Mutating an antibody Fv against a tail assembly chaperone

The target is a tail assembly chaperone, or possibly one domain of it: MTTTPRKRVPATAPKPQDHKAKKSAEARQAEADGFVTIEQCGVTLQIPVGGKVPLKAYMAFKNGDEIAGTELLLGPEQWASFLEKDPTVDDFAAIGEKLEELVGN

The starting Fv, with VH and VL each numbered sequentially: VH: QITLKESGPTLVKPTQTLTLTCTFSGFSLIISAMLASWIRQPPGKALEWLASIRRRRGNHNNPSLKSRLTVTKDTSKNQVVLTMTNMDPVDTATYYCARLNFIIGDGLFFDVWGQGTLVTVSS VL: DIQMTQSPSSLSTSVGDRVTITCRASQGISSYLAWYQQKPGKAPKLLIYAASSLQSGVASRFSGSGSGTDFTFTISSLQPEDVATYFCQQYYSRPWTFGQGTKLEIK

The predicted pose of the binder on its target:
């Protein structure tokens, strides 16, 4: 039921089905596993969703601190790997956008 | 404390273009994926969603007004801007901006609203 | 477009009373429903999101329930500061649409 995002974006998903991709095989797998997979800046990120979202991450997002929320969501190893790629603010924002695509409404 | 404030003209003549600016305080748009929405309320009538803007995925406009609406952003100024062309007296309403928030599991919703600004369209 | 119908359109009751407002969607919207409070001349304030989740900083006397098409908003014990218009909003599919509102007054 809870849907922030478990993201692995299918390379071939049809554009007219973006709204329905949430109920795709990938969305069902993500809900079953509690994680989604996103690639950003050449790094593969496994991101907890639904009930697996860390409470501190959830609280940070609700307080509007997207950086802290994302760091807590990824954990120290994945966060460090992402930062090592010298990402831009656009690269950072893309994580949130991809999550919304996979498990958003 | 996160607050939003709408600014712009309160009187507009028919056919003119309305430009309203929404300024965020206590929250930075520089890194945000989801930004804002514009909603209006004609006197005595229901709220009507106008448009939403995200950082990179572009705008979504209410189809009933689609060609008249443009939403842009200046994240360095913490601002989102609504432009609405060919104003008519029926467009008289209080215009609100609201933060578009995405929370995993909960979806997209409007969690903080500006106080609104009344825009009157008349000769 | 998804139509949102609220009931009642207005309500007058006493401090301490339980208040119930309903919202019906013209088609299924899962739990993608929010409830707002708006006092005259003031910004709308989010009270409930995801049909039943209480927004941070909102008093616990406010609650919401429902899924699909039928939703209920409840104030367990009305307080004087709760005089306002309350409205629901679906965010299941665009265009996002609002109920017409319920004006709540104290007798």
């Amino acid at each position: 039921m809870t849907t922030t995002p478990r993201k692995r974006v299918p390379a071939t998903a049809p554009k007219p089905q973006d709204h329905k991709a949430k109920k795709s095989a990938e969305a069902r797998q993500a809900e079953a596993d509690g994680f989604v997979t996103i690639e950003q800046c050449g790094v593969t990120l496994q991101i907890p969703v639904g009930g697996k979202v860390p409470l501190k991450a959830y609280m940070a997002f609700k307080n509007g601190d997207e950086i802290a929320g994302t760091e807590l969501l990824l954990g120290p190893e994945q966060w460090a790997s992402f930062l090592e790629k010298d990402p831009t603010v656009d690269d950072f924002a893309a994580i949130g956008e991809k999550l919304e695509e996979l498990v958003g409404n | 404390q996160i607050t939003l404030k709408e600014s712009g003209p309160t009187l507009v003549k028919p056919t003119q273009t309305l430009t309203l600016t929404c300024t965020f305080s206590g929250f930075s748009l520089i890194i945000s994926a989801m930004l804002a929405s514009w909603i209006r309320q004609p006197p005595g009538k229901a709220l009507e969603w106008l448009a939403s803007i995200r950082r990179r995925r572009g705008n979504h406009n209410n189809p009933s007004l689609k060609s008249r609406l443009t939403v842009t952003k200046d994240t360095s100024k913490n601002q989102v801007v609504l432009t609405m062309t060919n104003m008519d007296p029926v467009d008289t309403a209080t215009y609100y901006c609201a933060r578009l928030n995405f929370i995993i599991g909960d979806g997209l919703f409007f969690d903080v609203w500006g106080q609104g600004t009344l825009v009157t369209v008349s000769s | 477009d998804i139509q949102m119908t609220q009931s009642p359109s207005s309500l007058s009751t006493s401090v301490g009373d339980r208040v119930t407002i309903t919202c019906r969607a013209s088609q299924g919207i899962s739990s993608y429903l929010a409830w707002y409070q708006q006092k005259p001349g003031k910004a709308p304030k989010l009270l409930i999101y995801a049909a039943s989740s209480l927004q941070s900083g909102v008093a616990s006397r406010f609650s919401g329930s429902g899924s699909g098409t039928d939703f209920t908003f409840t104030i367990s014990s009305l307080q004087p500061e709760d005089v306002a218009t309350y409205f629901c909003q679906q965010y299941y599919s665009r265009p996002w649409t609002f109920g017409q509102g319920t004006k709540l007054e104290i007798k």

All structures and effects on binding described here are computed, not measured.

1. The first variant is VL Y32E, in CDR-L1. The starting design has no reliable pose, so the tyrosine has no contacts to describe. Predicted affinity stays about the same, and the start remains the reference. The glutamate forms a salt bridge with target K23 but also sits near target E31, so attraction and repulsion may cancel.

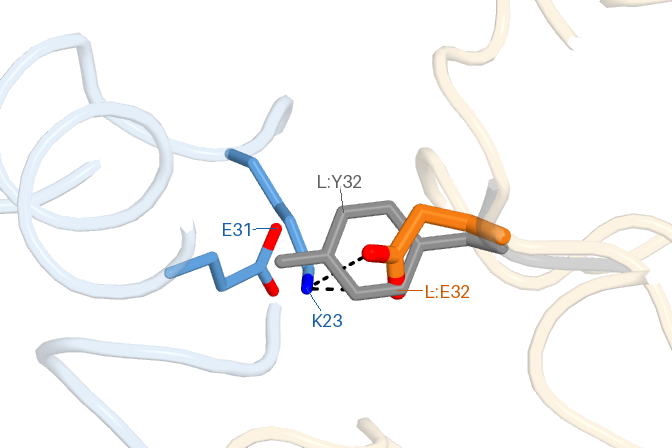
VL Y32E near target K23 and E31, with the old binder laid onto the new pose, the old side chain gray, the new one orange and target residues blue. In every panel, a dashed line is a polar contact in that particular model; a bond that most other predictions lack is treated as absent in the text.

2. VH G105L + VL R94Y changes CDR-H3 and CDR-L3, again with no earlier contacts to compare. This variant is predicted to bind better and becomes the reference. The leucine rests against target G50, V53 and Y58, while the tyrosine finds no lasting partner. Covering that largely nonpolar patch is a plausible source of the gain, though this pair cannot separate the two mutations.

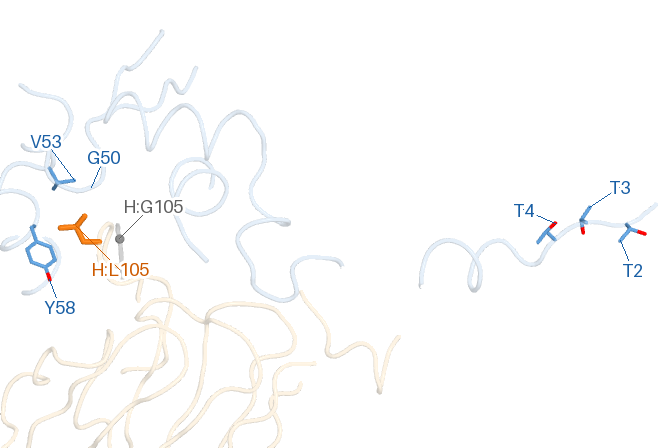
VH G105L with target G50, V53 and Y58, and T2 to T4.

3. VL Y92W enlarges a CDR-L3 residue that only grazes target K20 and N105. The modelled interaction is essentially unchanged, so the reference stays. In a shifted pose, the tryptophan lies against target P10 and makes backbone hydrogen bonds to R8 and N105. VH R56 gains a salt bridge to target D90 but loses other contacts, suggesting an even trade.

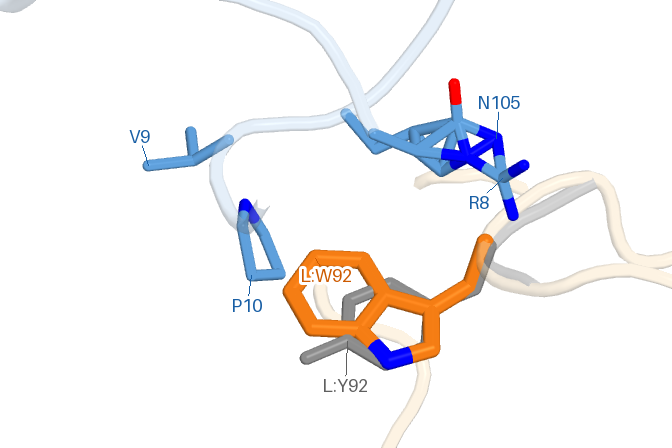
VL Y92W with target R8, V9, P10 and N105, the old binder laid onto the new pose.

4. Next comes VH S32F + VL G28N + VL Y92T. The CDR-H1 serine lightly touches target E66 and A93, the CDR-L1 glycine has no stable contact, and the tyrosine brushes target K20 and N105. Predicted affinity decreases sharply, and the variant is dropped. No reliable pose remains. A phenyl ring may be too bulky for the serine's place beside the target helices, but the other mutations could share the blame.

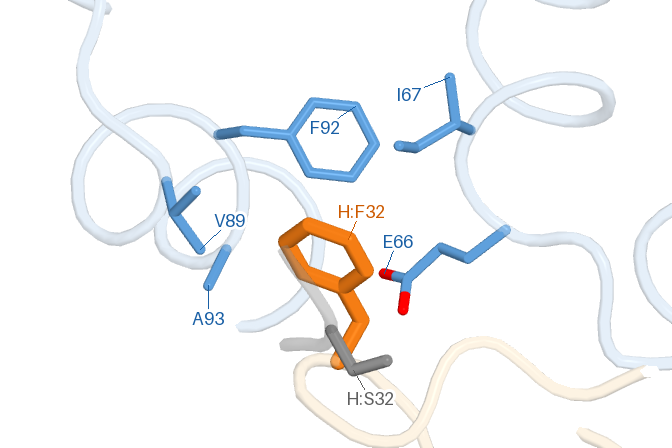
VH S32F with target E66, I67, V89, F92 and A93.

5. VH L105G + VL Y92N + VL S93N replaces the leucine lying on target G50, V53 and Y58, plus two CDR-L3 residues that skim target H19, K20 and N105. The modelled interaction gets weaker, and the reference holds. The glycine has no steady contact, and the asparagines remain peripheral. VH I103 and I104 also come off target F61, although VH F102 reaches target G104. Lost hydrophobic packing along CDR-H3 is a likely cause, but it is not isolated here.

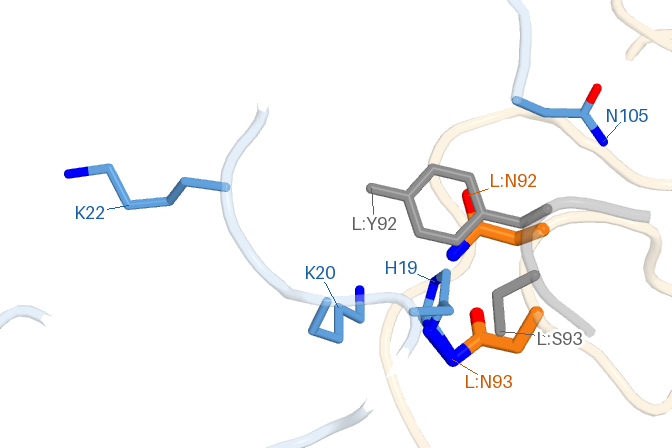
VL Y92N + VL S93N with target H19, K20, K22 and N105.

6. In VH D106L + VL Y91H, the outgoing CDR-H3 aspartate leans on target Y58 and hydrogen-bonds to it, and the CDR-L3 tyrosine makes a backbone hydrogen bond to target N105. The pair is predicted to bind far worse and is not kept. The Fv can no longer be placed with confidence. A leucine side chain cannot form hydrogen bonds, which may matter here, as may the change at VL 91.

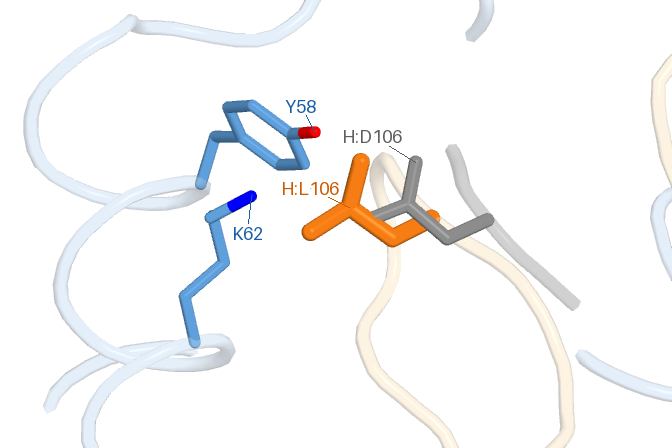
VH D106L with target Y58 and K62, the variant laid onto the earlier design's pose.

7. VH N59S shortens a CDR-H2 residue that has no consistent contact with the target. Predicted affinity hardly moves, leaving the reference in place. The serine finds no partner either, which probably explains the result, although the pose shifts and VH R56 settles against target A93.

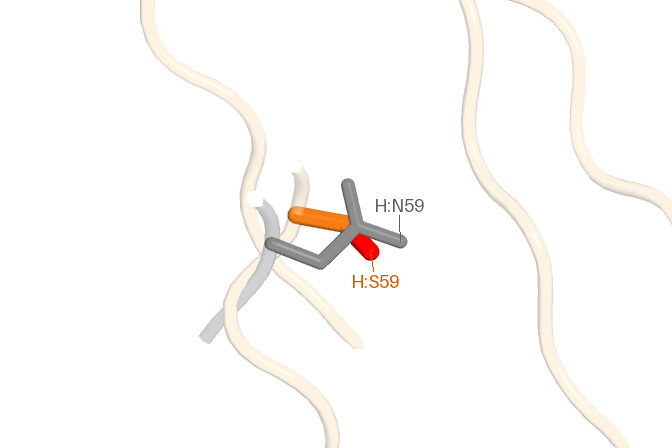
VH N59S, with no target residue close enough to draw.

8. VH R55K + VH L105Q + VH G107W alters CDR-H2 and CDR-H3. The arginine has a salt bridge to target D90 and a backbone hydrogen bond to E97, the leucine covers target G50, V53 and Y58, and the glycine just reaches target N105. The modelled interaction gets much weaker, and none of the three is retained. With no dependable pose, the cause is uncertain. Glutamine brings a polar group to a nonpolar patch, tryptophan may crowd the loop, and lysine may not reproduce arginine's geometry.

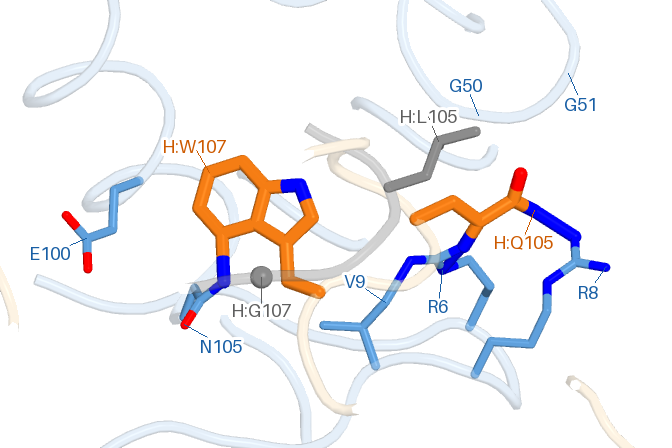
VH L105Q + VH G107W with target residues including R8, G50, E100 and N105.

9. VH L105Y + VL G28K swaps the same leucine for an aromatic residue and adds a charge at a CDR-L1 position with no regular partner. A large decrease in predicted affinity follows, so the reference stands. Again there is no trustworthy pose. The patch by target V53 and Y58 may fit leucine better than a larger, hydroxyl-bearing ring, but an effect of the lysine cannot be excluded.

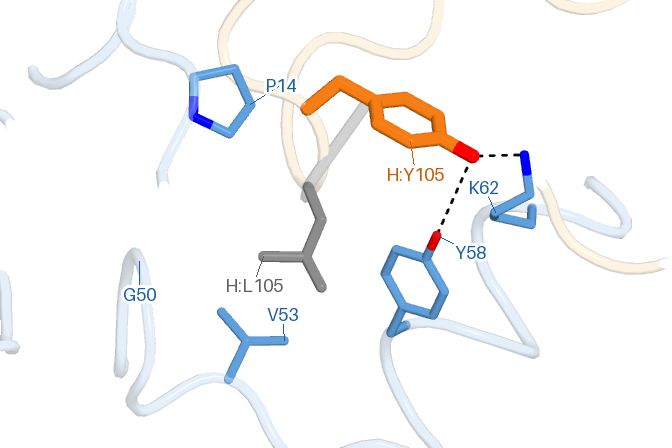
VH L105Y with target P14, G50, V53, Y58 and K62.

10. VH M34S replaces a CDR-H1 methionine that lies against target E97 and E100. Predicted affinity increases, making this the new reference. The serine hydrogen-bonds to target E100, and a small hydroxyl-bearing side chain probably suits this acidic helix face better than a long nonpolar one. The pose also shifts, bringing VH I30, A33 and F102 against target V89, E97 and F61, respectively. VH R55 loses its backbone hydrogen bond to target E97, and VH I104 leaves target L99.

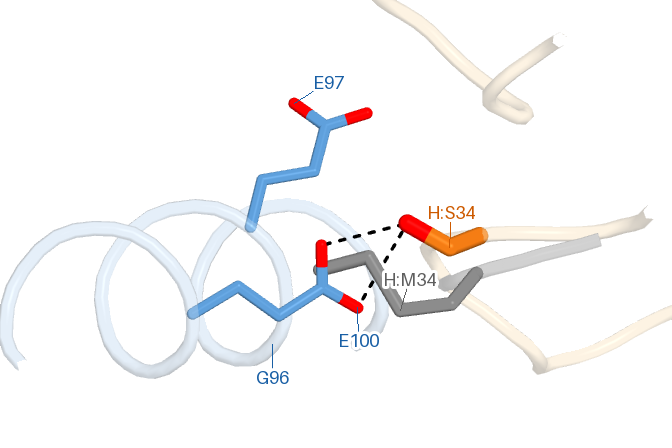
VH M34S with target G96, E97 and E100.

11. VH N101K + VH L108K + VL Y92W puts two lysines in CDR-H3 and revisits the CDR-L3 tryptophan. Beforehand, the asparagine has no stable contact, the leucine rests on target E100, and the tyrosine grazes target N105. The modelled interaction gets stronger, and all three mutations carry forward. VH K101 hydrogen-bonds to the backbone of target K62, while VL Y49 loses its bond to that residue. VH K108 keeps the packing on target E100 and adds a salt bridge, and VL W92 makes a backbone hydrogen bond to target N105. Since the tryptophan alone made little difference in variant 3, the lysines seem the likelier contributors, though the reference has changed since then.

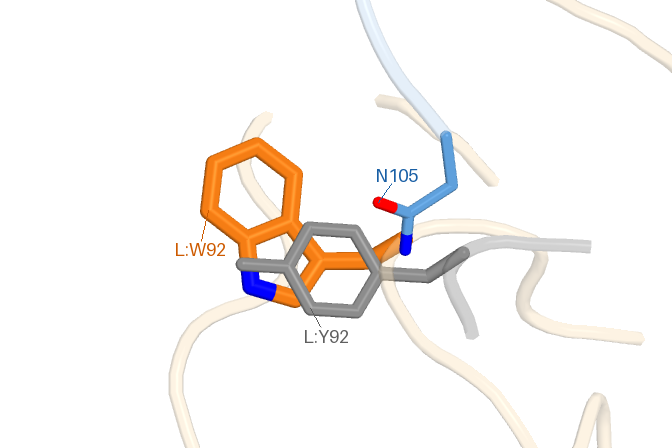
VL Y92W with target N105.

12. VH S34G + VL Y32F removes two hydroxyl groups. The serine hydrogen-bonds to target E100, and the tyrosine bonds to the backbone of target V103 while lying against V103 and G104. This variant is predicted to bind much worse and is set aside. The phenylalanine preserves the packing and the glycine only brushes target E66, but both hydrogen bonds are gone. Their loss probably explains the drop, with each one's share unknown.

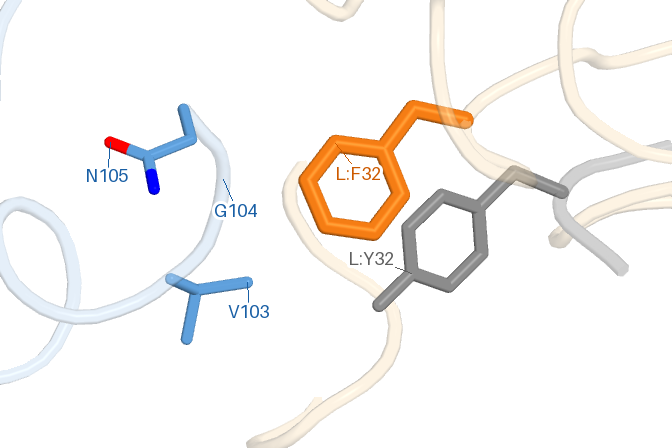
VL Y32F with target V103, G104 and N105.

13. VH S32T + VH R56E + VH R57Y changes three residues that face acidic side chains. The serine hydrogen-bonds to target E66. Both CDR-H2 arginines form salt bridges with target E97, with VH R56 also lying along target A93 and A94 and VH R57 also pairing with target E101. Predicted affinity decreases steeply, and the reference is unchanged. In the shifted pose, the threonine lacks the hydrogen bond, the glutamate sits near the like-charged target E97, and the tyrosine touches E97 without a salt bridge. Lost charge complementarity is the likely problem, and new contacts elsewhere, including a bridge from VH R54 to target E101, do not make up for it.

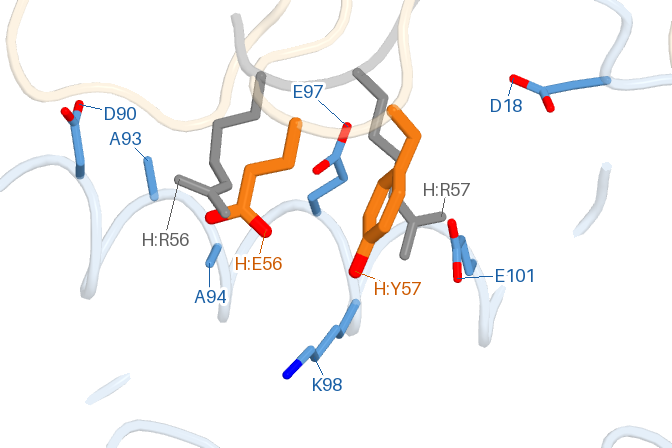
VH R56E + VH R57Y with target residues including A93, A94, E97 and E101.

14. VH I30E + VH R54D introduces acids at a CDR-H1 position that skims target V89 and a CDR-H2 position with no lasting contact. The variant is predicted to bind about as well as the reference, which stays. Neither new residue engages the target more than the old one did. VH R57 gains a salt bridge to target E100, and VL W92 loses its bond to target N105. Negative charge seems tolerable at these peripheral positions.

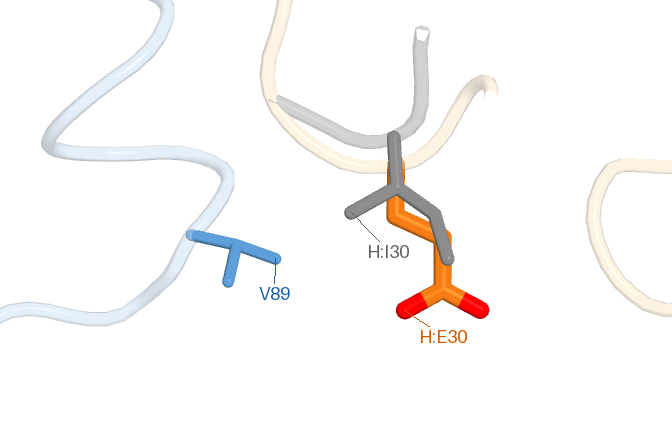
VH I30E with target V89.

15. VH L105G, on its own, removes the side chain that covers target G50, V53 and Y58. The modelled interaction gets weaker, so the leucine is kept. The glycine makes only glancing contact with target V103, and neighboring VH I104 comes off target Y58. This single mutation isolates the leucine's contribution, which probably combines direct packing with support for the rest of the loop.

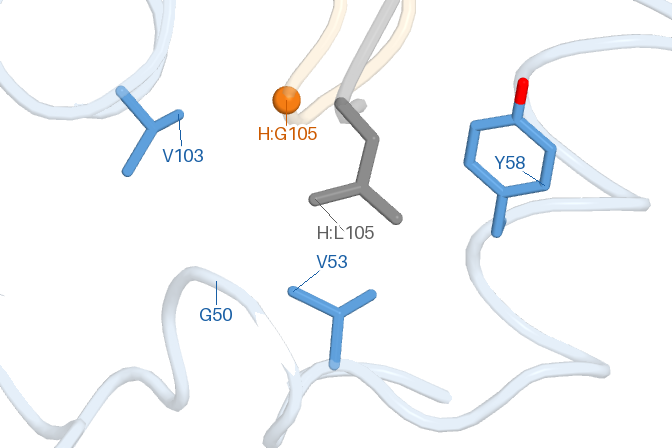
VH L105G with target G50, V53, Y58 and V103.

The best design overall is variant 11, which carries VH M34S + N101K + G105L + L108K and VL Y92W + R94Y. It has a confidently modelled interface and is predicted to bind far better than the start.

Its sequence: VH: QITLKESGPTLVKPTQTLTLTCTFSGFSLIISASLASWIRQPPGKALEWLASIRRRRGNHNNPSLKSRLTVTKDTSKNQVVLTMTNMDPVDTATYYCARLKFIILDGKFFDVWGQGTLVTVSS VL: DIQMTQSPSSLSTSVGDRVTITCRASQGISSYLAWYQQKPGKAPKLLIYAASSLQSGVASRFSGSGSGTDFTFTISSLQPEDVATYFCQQYWSYPWTFGQGTKLEIK

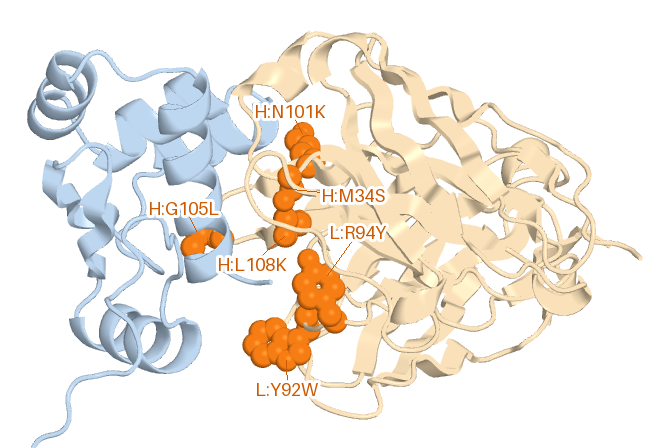
The final complex, with the target pale blue, the binder pale orange and side chains that differ from the start as orange spheres.

For this target, the predictions favor a hydrophobic CDR-H3 tip. VH F102, I103, I104 and L105 together cover target V53, Y58, F61, L99 and V103, with VH D106 hydrogen-bonding to Y58 beside them. VH I31 adds nonpolar contact with target I67, V89 and F92. Opposite the target's acidic D90, E97, E100 and E101, the predictions favor long, positive side chains, supplied by VH R55, R56, R57 and K108. They also favor hydrogen-bond donors: small serines at VH 32 and 34 for target E66 and E100, and VH K101 and VL Y32 for the target backbone.

The clearest change to avoid is glycine at VH 105. Evidence from combined mutations also argues against glutamine or tyrosine there, bulky residues at VH 32 or 107, leucine at VH 106, an acid at VH 56, and losing the hydroxyls of VH S34 and VL Y32 together. Peripheral positions such as VH 30, 54 and 59 accept the substitutions tried with little change in predicted affinity.